Shaping a minibinder against a mycobacterial L,D-transpeptidase domain

A cysteine with a histidine close by is the landmark of this site, on an L,D-TPase catalytic domain-containing protein from Mycobacteriales. None of the binders here has been made or assayed, so structures and binding effects alike are computed.

Target: MPTFIGSSQGHTGIPHTQPSTFTTLTTREQTRVTFTSTSGAALVDGGTYGVGTVIVASFDEPISDRAAAERRLSVKTTPPVDGSWFWMDSQHAHWRPQSYYRPGTQVVAKADSSVAFRIGDAHVSIADDTTKTISVYRNGELVRTIPTSMGMGGSETVGGTKISFWTQPGVYTVMDKANPVIMDSSSYGLPVDSRLGYKLSVNYAVRLTNSGIYVHQLDSTVWAQGNTNTSHGCLNVNADNARWFYEFSQPGDVFEVRNTGGEPLPIWQNGDWGASWDQWLAGSALR

Starting binder, 94 residues: SKNEAAERILRKLARKARRKGDRARLRRLRKIARRVRRMPDEDIEIVVWGNSFSSDDDDSDDDDFDLYGDPDDDDFNFDFGGQFALRIRRVPRR

Co-folded model of the target and the binder:
């Protein structure tokens, strides 16, 4: 009793007339969904992530019916938390709870496939421009205070384009980390040999934004750390503190920047936690 | 001029979209370019945020971007995969 399934292992003839059975969609005709962190890296089964973790549903094709696509998605947590999807564009929806997860929360994100992971210790860091320090908390306990030098502020105009030097105020999450990272101002239009241009290798870099803001070692600014802001947006720290923070950090950790200037961190620059809950709910196709 | 700077940026992005055969992106970029062309030069703001992790691979997707913002308010935001962010918008005069 053959069915018409294209390149299937079965019979290709037409021995019977149930066309609806023969028209089932293949997996290649369905939009696929993958689950990533905001870094774009796939969430890993059995992985451990920070309390600020944002789940990204990435569709392999642009979505015309967001409500239908969103109904295919689920996030189950143990213990249960209230969360919602927010559509960033036609191919990406982000999910977060109303407030940070509790340590030990189990999370399952599901669509065509699924990923199960857990929330680790609560790592929450606060960089405060009034003190020029990063206060690092583990499960609510202050475990380290790190002198830092952040963005010098202001801007430089090159060819009609304004290049901003603020460490934007807002709530970031740790995206990933690398050692070393090459930092090259020409990649965004500031010539290396210009007054504020740079090209250097930095160690123990922890990434906070899609625009390349990192916490990293920079020995040449130790004199400024805790005192004055000197960078183009990154948070410079000394060698011991950079190594410690690098080893401490996990994806999804919370990092807040307070009392700096410039425009607040936009939602689309890894600033998902900056949206009020009402703004976040408004981004759902179902709510 | 800021008009010329914005058009140069948008033309570069459009050429990339054309080479990749991304018709939907090409149409969006052309629509943005038409709107920006109509803006008074003194109203245009082009802002970049970057500290960049660069790749020297010519075949990389480092010019790929996501587009955000409110097109009805002439506010266009481009996110280039963690290397830098670009915003082109109309700023109300003082």
């Amino acid at each position: 009793m053959p069915t018409f399934i294209g390149s299937s292992q079965g019979h290709t003839g037409i021995p019977h007339t149930q066309p609806s059975t023969f028209t089932t969609l293949t997996t290649r005709e369905q939009t696929r969904v993958t689950f990533t962190s905001t870094s774009g890296a796939a969430l890993v089964d059995g992985g451990t992530y920070g309390v600020g973790t944002v789940i990204v549903a990435s569709f392999d094709e642009p979505i015309s019916d967001r409500a239908a696509a969103e109904r295919r998605l689920s996030v189950k947590t143990t213990p249960p938390v209230d969360g919602s999807w927010f559509w960033m564009d036609s191919q990406h929806a982000h999910w977060r709870p109303q407030s940070y997860y509790r340590p030990g929360t189990q999370v399952v994100a599901k669509a065509d496939s699924s990923v199960a992971f857990r929330i680790g210790d609560a790592h929450v860091s606060i960089a405060d421009d009034t003190t020029k320090t990063i206060s690092v908390y583990r499960n609510g306990e202050l475990v380290r205070t790190i002198p830092t030098s952040m963005g010098m502020g202001g801007s430089e105009t090159v060819g009609g384009t304004k290049i901003s030097f603020w460490t934007q105020p807002g709530v970031y999450t740790v995206m990933d980390k690398a050692n070393p990272v090459i930092m090259d101002s020409s990649s965004y239009g500031l010539p290396v040999d210009s007054r504020l241009g740079y090209k250097l290798s930095v160690n123990y870099a922890v990434r906070l934004t899609n625009s390349g803001i990192y916490v990293h070692q920079l020995d040449s600014t130790v004199w400024a750390q805790g005192n004055t802001n000197t960078s183009h947006g990154c948070l410079n720290v000394n060698a011991d503190n950079a190594r410690w923070f690098y080893e401490f950090s996990q994806p999804g950790d919370v990092f807040e920047v307070r009392n700096t200037g410039g425009e607040p961190l936009p939602i689309w620059q890894n600033g998902d936690w900056g949206a009020s809950w009402d703004q976040w709910l408004a981004g759902s196709a179902l709510r | 001029s800021k008009n010329e700077a914005a058009e140069r940026i948008l033309r570069k992005l459009a050429r990339k979209a054309r080479r990749k055969g991304d018709r939907a992106r090409l149409r969006r970029l052309r629509k943005i370019a038409r709107r920006v062309r109509r803006m008074p030069d003194e109203d245009i703001e082009i802002v970049v945020w970057g500290n960049s992790f660069s790749s020297d691979d010519d075949d990389s997707d480092d010019d790929d971007f996501d587009l955000y913002g409110d097109p009805d308010d002439d506010d266009f935001n481009f996110d280039f995969g963690g290397q830098f962010a670009l915003r082109i918008r109309r700023v109300p005069r003082r």

The binder's first strand pairs with the target's K162 and S164, and the following loop reaches that cysteine, C234. Its other strands face the target's N210, S211 and W268. Below, substituted residues are the binder's and their contact partners are the target's.

The first variant is R25→K/Q83→R/F84→Y. Helix residue R25 has no steady contact, Q83 makes a backbone hydrogen bond with N210, and F84 rests on Y188. Predicted affinity is higher, and this becomes the current lead. K25 stays uninvolved and R83 keeps the backbone bond, while Y84 adds S187 and the binder's F53 gains a backbone bond with I182. Tyrosine plausibly suits this partly polar patch, though its effect is not isolated.

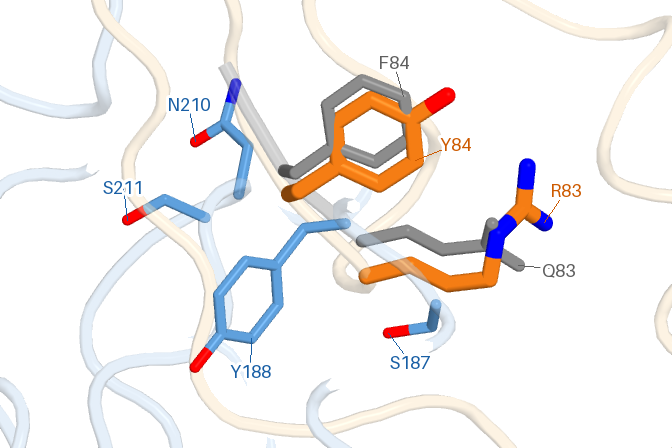
F84→Y and Q83→R near the target's S187, Y188, N210 and S211, with old side chains gray, new ones orange and target residues blue. Only one of the repeated predictions is pictured each time, with dashes for its possible hydrogen bonds; the text counts only contacts that most of the models share.

Next is I9→W/D79→A/G81→N/R87→E. Helix residue I9 grazes T161, D79 hydrogen-bonds to N210, G81 skims R207 and N210, and R87 now has no steady partner. The modelled interaction gets stronger, so these substitutions join the current lead. W9 hydrogen-bonds to T161, which isoleucine's side chain cannot do, and that may help. A79 still packs against N210, N81 remains peripheral, and the gain comes despite E87 lying near the like-charged E263.

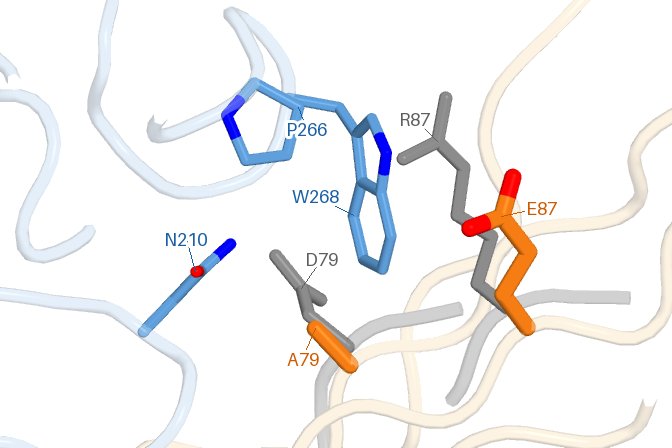
D79→A and R87→E with the target's N210, P266 and W268.

In I46→L/Y68→L/A85→P/E87→Q, the old I46 pairs with K162 and leans on T161, Y68 hydrogen-bonds to N210 and packs against W268, A85 touches S211 and W268, and E87 neighbors E263. Predicted binding is much weaker. L46 keeps its contacts and Q87 reaches W268, but L68 loses the N210 bond and P85 leaves W268. Proline, lacking a backbone NH, may also disturb the strand.

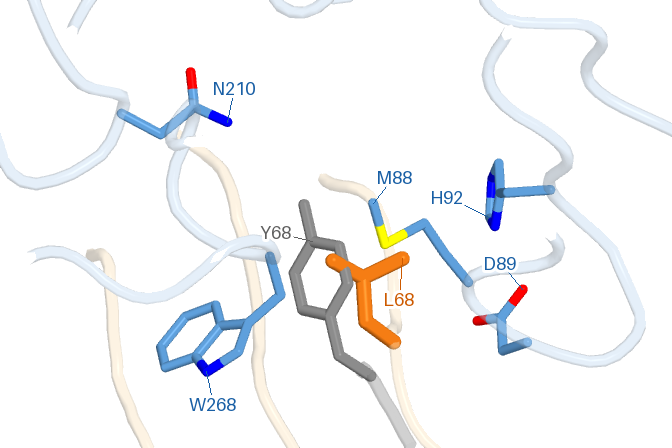
Y68→L among the target's M88, D89, H92, N210 and W268.

W9→L/F53→W/Y84→H/L86→W replaces residues bonded to T161 and I182, the tyrosine on S187 and Y188, and a leucine brushing W268. Predicted affinity is lower. W53 spreads over V181, R207, G212 and Y214, and W86 finds Y188. However, the T161 and I182 bonds disappear and H84 retains only S187, losses that apparently outweigh the added packing.

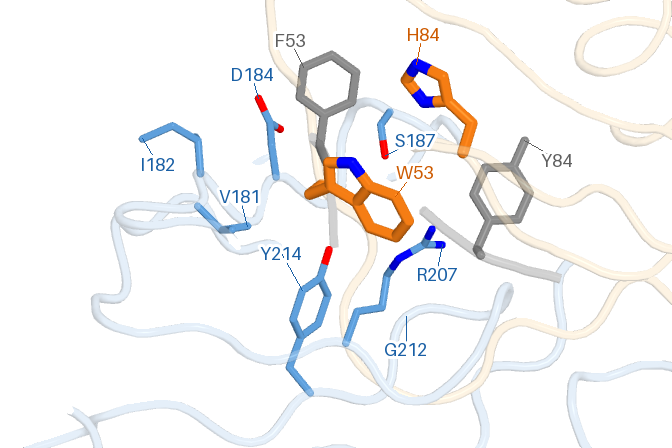
F53→W and Y84→H with the target's V181, I182, S187, R207 and Y214.

F53→Y/N77→Q/L86→W revisits the I182 partner and that leucine, along with N77, which lies against W268. This variant is predicted to bind more weakly than the current lead. Y53 touches V181 without the backbone bond, and neither Q77 nor W86 holds a contact. The binder's A85 also leaves W268, suggesting a looser fit there.

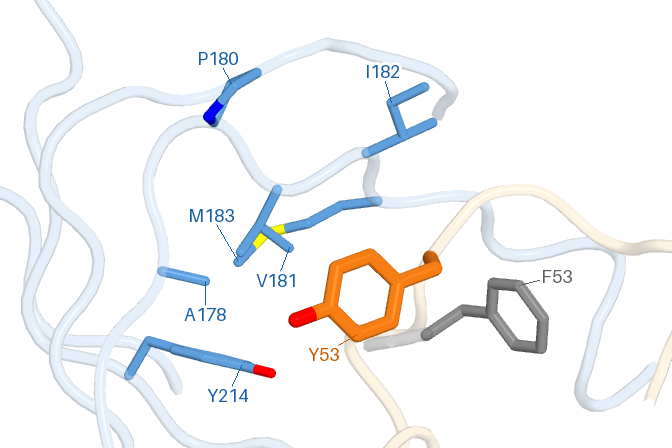
F53→Y beside the target's V181, I182, M183 and Y214.

L67→M/N81→Y/R83→Q alters marginal positions, with L67 near D89 and the other two at the edge of N210. The modelled interaction gets weaker. Y81 settles on N210, while M67 and Q83 do little. The binder's Y68 and N77 both come off W268, so the cost may be indirect.

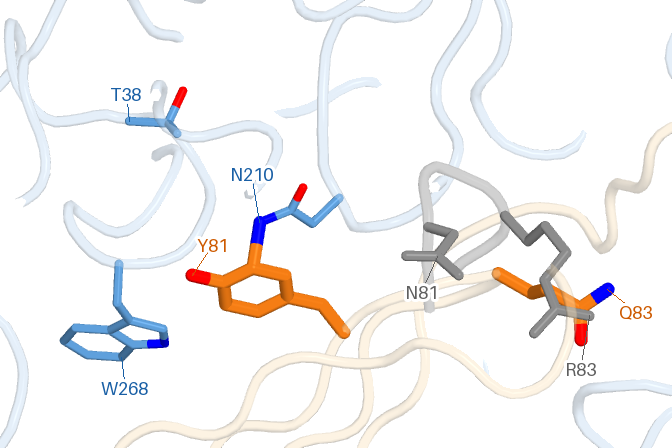
N81→Y and R83→Q near the target's T38, N210 and W268, with the old binder laid onto the new pose.

I46→M/Y68→A/A85→S changes the strand residue on T161 and K162 plus two residues on W268. Predicted affinity is far lower. M46 preserves the pairing, but A68 makes no steady contact and S85 keeps only S211. Removing the tyrosine, whose ring can pack while its hydroxyl bonds, is a likely contributor.

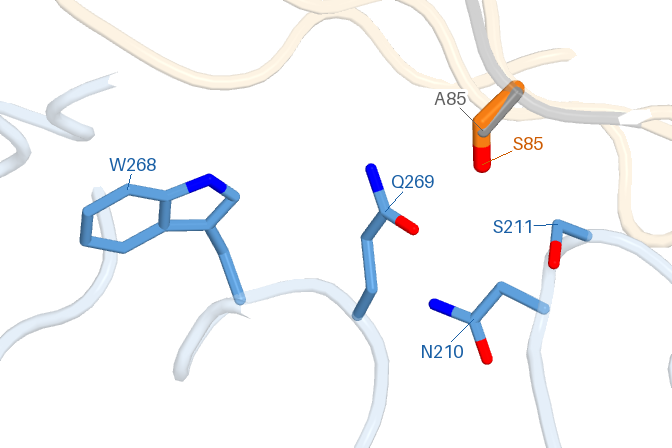
A85→S with the target's N210, S211, W268 and Q269.

Then comes W9→I/W49→H/N51→F. W9 bonds to T161, W49 covers S164, Q168 and Q269, and N51 hydrogen-bonds with Y198, S211 and H232. Predicted binding is much weaker. I9 loses contact and H49 hardly reaches the surface. F51 packs against M183, Y198, H232 and C234 but keeps only the S211 bond, so greasy bulk seems a poor substitute for polar pairing here.

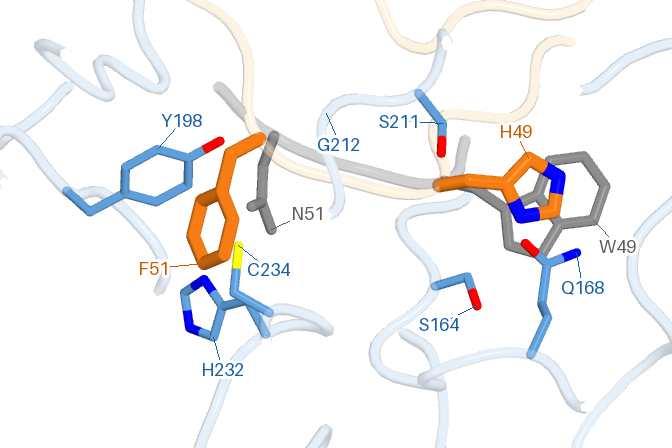
N51→F and W49→H with the target's S164, Q168, Y198, H232 and C234.

In V47→I/G50→H/A79→W, V47 starts out grazing K162 and S164, G50 skimming Y188 and S211, and A79 resting on N210. Predicted affinity is lower. Yet I47 packs against K162, H50 bonds with S164 and Q168, and W79 reaches P266, W268 and Q269. The larger residues may displace their neighbors, since the binder's N77 leaves W268 and W49 leaves Q269.

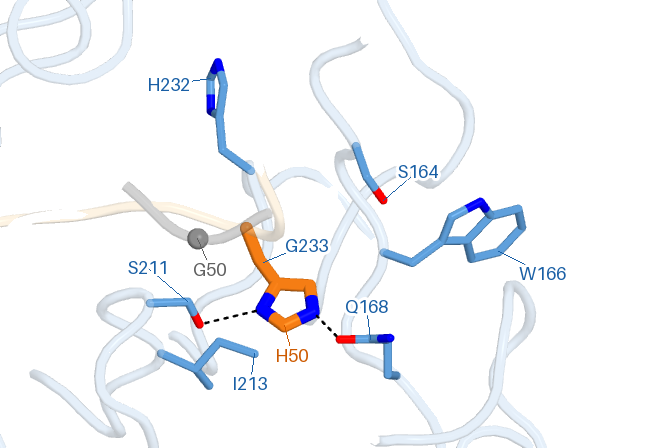
G50→H among the target's S164, Q168, I213 and H232.

A5→F/F53→I/D70→E/N77→H affects a helix contact with G160, the I182 backbone bond, a salt bridge to R66 and packing on W268. The modelled interaction gets weaker. E70 keeps the bridge and H77 adds a hydrogen bond to W268, but I53 trades the I182 bond for packing on V181 and Y214. F5 moves onto T161 and may nudge the helix, as the binder's R8 and W9 lose their hydrogen bonds.

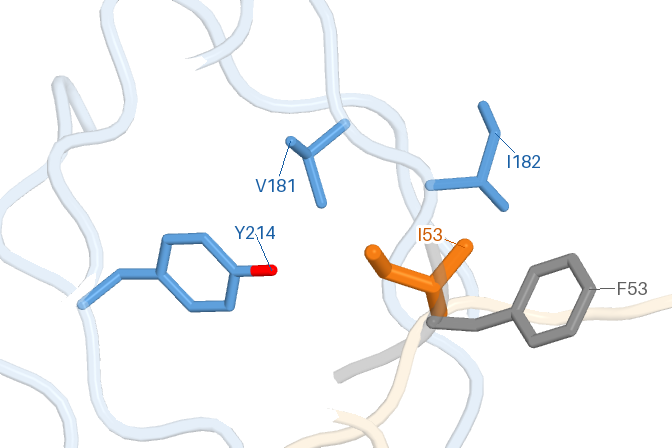
F53→I beside the target's V181, I182 and Y214.

With R8→T/V48→Q/N81→K/G82→E, the starting contacts are R8 bonded to G159's backbone, V48 paired with K162 and S164 and nestled against T161, I163 and Y188, N81 skimming N210, and G82 backbone-bonded to N210 and G212. Predicted binding is weaker. K81 gains W268, but T8 and E82 lose their bonds, and Q48 gives up T161 and I163. Glutamine probably fills that largely nonpolar nook less well than valine.

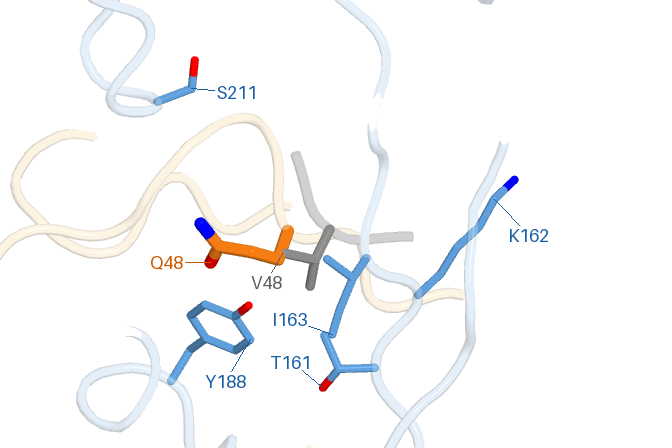
V48→Q with the target's T161, K162, I163 and Y188.

V47→Q/N77→W/A85→L swaps the valine near K162 and two small residues on W268. It is predicted to bind far more weakly. Q47 packs against K162, W77 finds no partner, and L85 lies on S211 and Q269. The binder's Y68 also leaves W268, hinting that extra bulk disrupts this cluster.

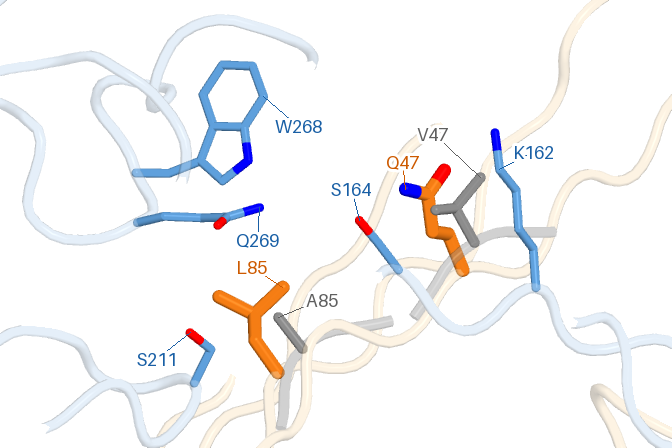
A85→L and V47→Q with the target's K162, S164, S211, W268 and Q269.

I46→L/V48→Y/E87→M changes both residues paired with K162, and the glutamate near E263. Predicted affinity is far lower. The model cannot place this binder reliably, so there are no contacts to interpret. Tyrosine may be too large for valine's nook, but that is a guess.

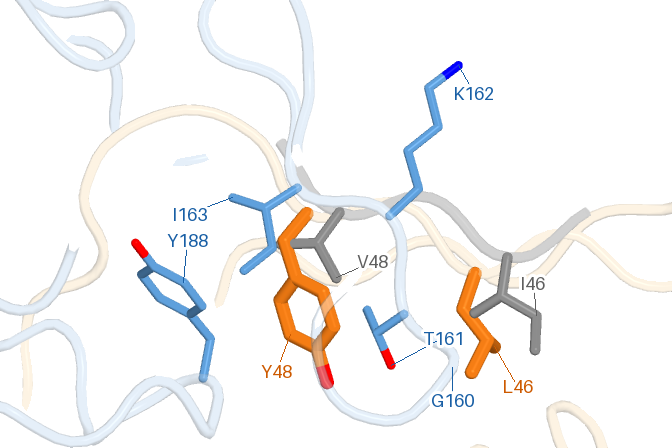
V48→Y and I46→L with the target's T161, K162, I163 and Y188.

W49→N/L67→H/L86→F replaces the ring spanning S164, Q168 and Q269, and leucines lightly touching D89 and W268. The modelled interaction gets much weaker. N49 hydrogen-bonds to S164, Q168 and S211, while H67 and F86 remain marginal. The new bonds apparently cannot make up for tryptophan's broad face, though the binder's G82 also loses its N210 bond.

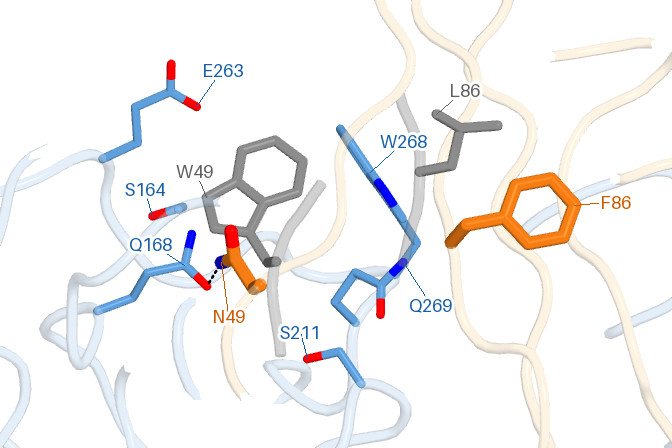
W49→N and L86→F with the target's S164, Q168, S211, W268 and Q269.

S52→A/G69→A/D70→K involves loop residues: S52 rests on M183, G69 brushes M88 and D89, and D70 bridges to R66. Predicted binding is essentially unchanged, and the current lead stays. A52 only grazes its surroundings, and A69 and K70 have no steady partners. The R66 salt bridge therefore looks dispensable.

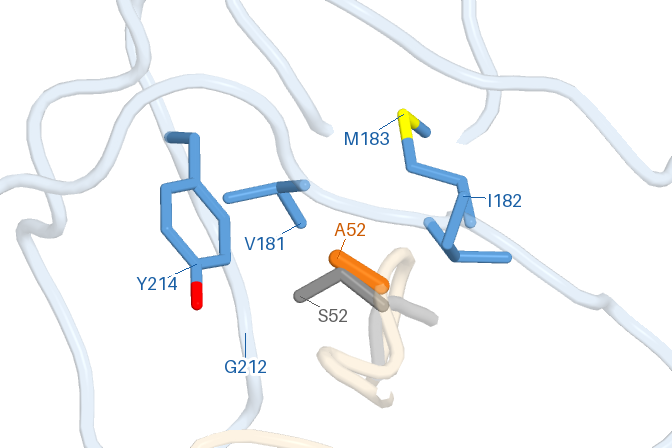
S52→A near the target's V181, I182 and M183.

W49→T/S52→V/A85→Q changes the tryptophan on S164, Q168 and Q269, the serine on M183, and the alanine on S211 and W268. Predicted affinity is lower. T49 retains only S164, V52 shifts to S187, and Q85 exchanges W268 for a hydrogen bond to Q269. Reduced coverage and the loss of the binder's G82 backbone bonds could both contribute.

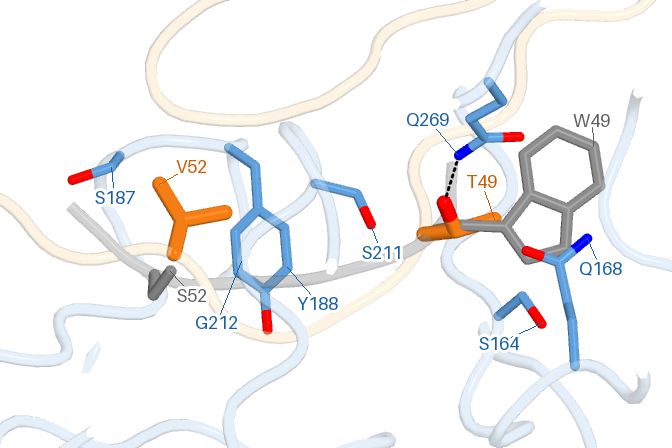
S52→V and W49→T with the target's S164, Q168, S187 and Q269.

W9→I/N51→P/S52→F/L86→V replaces the T161 partner, the asparagine bonded to Y198, S211 and H232, the serine on M183 and the leucine near W268. Predicted binding is far weaker. I9 loses contact, V86 stays peripheral, and F52 reaches D184 and Y188. P51 packs around H232 and C234 without any of asparagine's hydrogen bonds, again suggesting that packing alone is insufficient there.

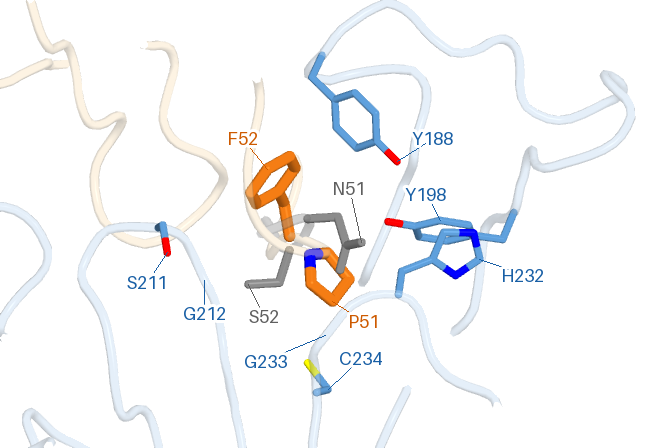
N51→P and S52→F with the target's Y188, Y198, S211, H232 and C234.

The best design is the second variant, carrying I9→W/R25→K/D79→A/G81→N/Q83→R/F84→Y/R87→E. It is predicted to bind much more tightly than the start, with a confidently modelled interface.

Its sequence: SKNEAAERWLRKLARKARRKGDRAKLRRLRKIARRVRRMPDEDIEIVVWGNSFSSDDDDSDDDDFDLYGDPDDDDFNFAFNGRYALEIRRVPRR

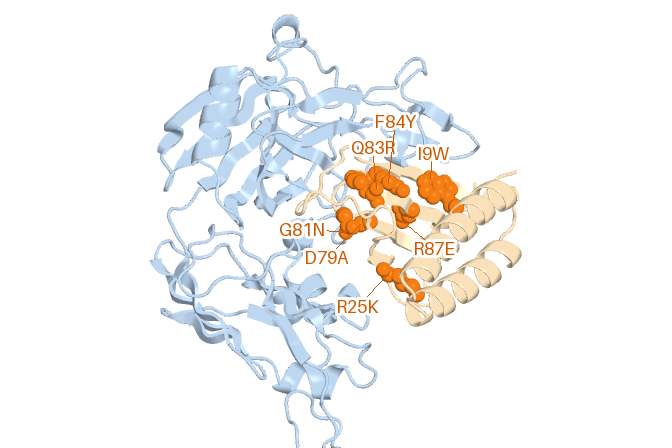
The final complex, target pale blue and binder pale orange, with side chains that differ from the start as orange spheres.

Since substitutions always come in groups, individual preferences are inferences. The predictions favor a binder strand paired with the target's K162 and S164, with branched hydrophobic residues at 46 and 48 and a broad tryptophan at 49. In the next loop they favor asparagine at 51 bonding beside the target's H232, a small residue at 52, and phenylalanine at 53, where every replacement loses the backbone bond to the target's I182.

Around the target's N210 and W268, they favor tyrosine at binder position 68, compact residues at 77, 79 and 85, and glycine at 82. The binder's W9 and Y84, both aromatics with a polar group, appear to suit the target's T161 and its S187 and Y188, respectively. Binder positions 69 and 70 look tolerant. What the predictions disfavor is shrinking the rings at 49 and 68, crowding the target's W268, and trading established backbone hydrogen bonds for extra bulk.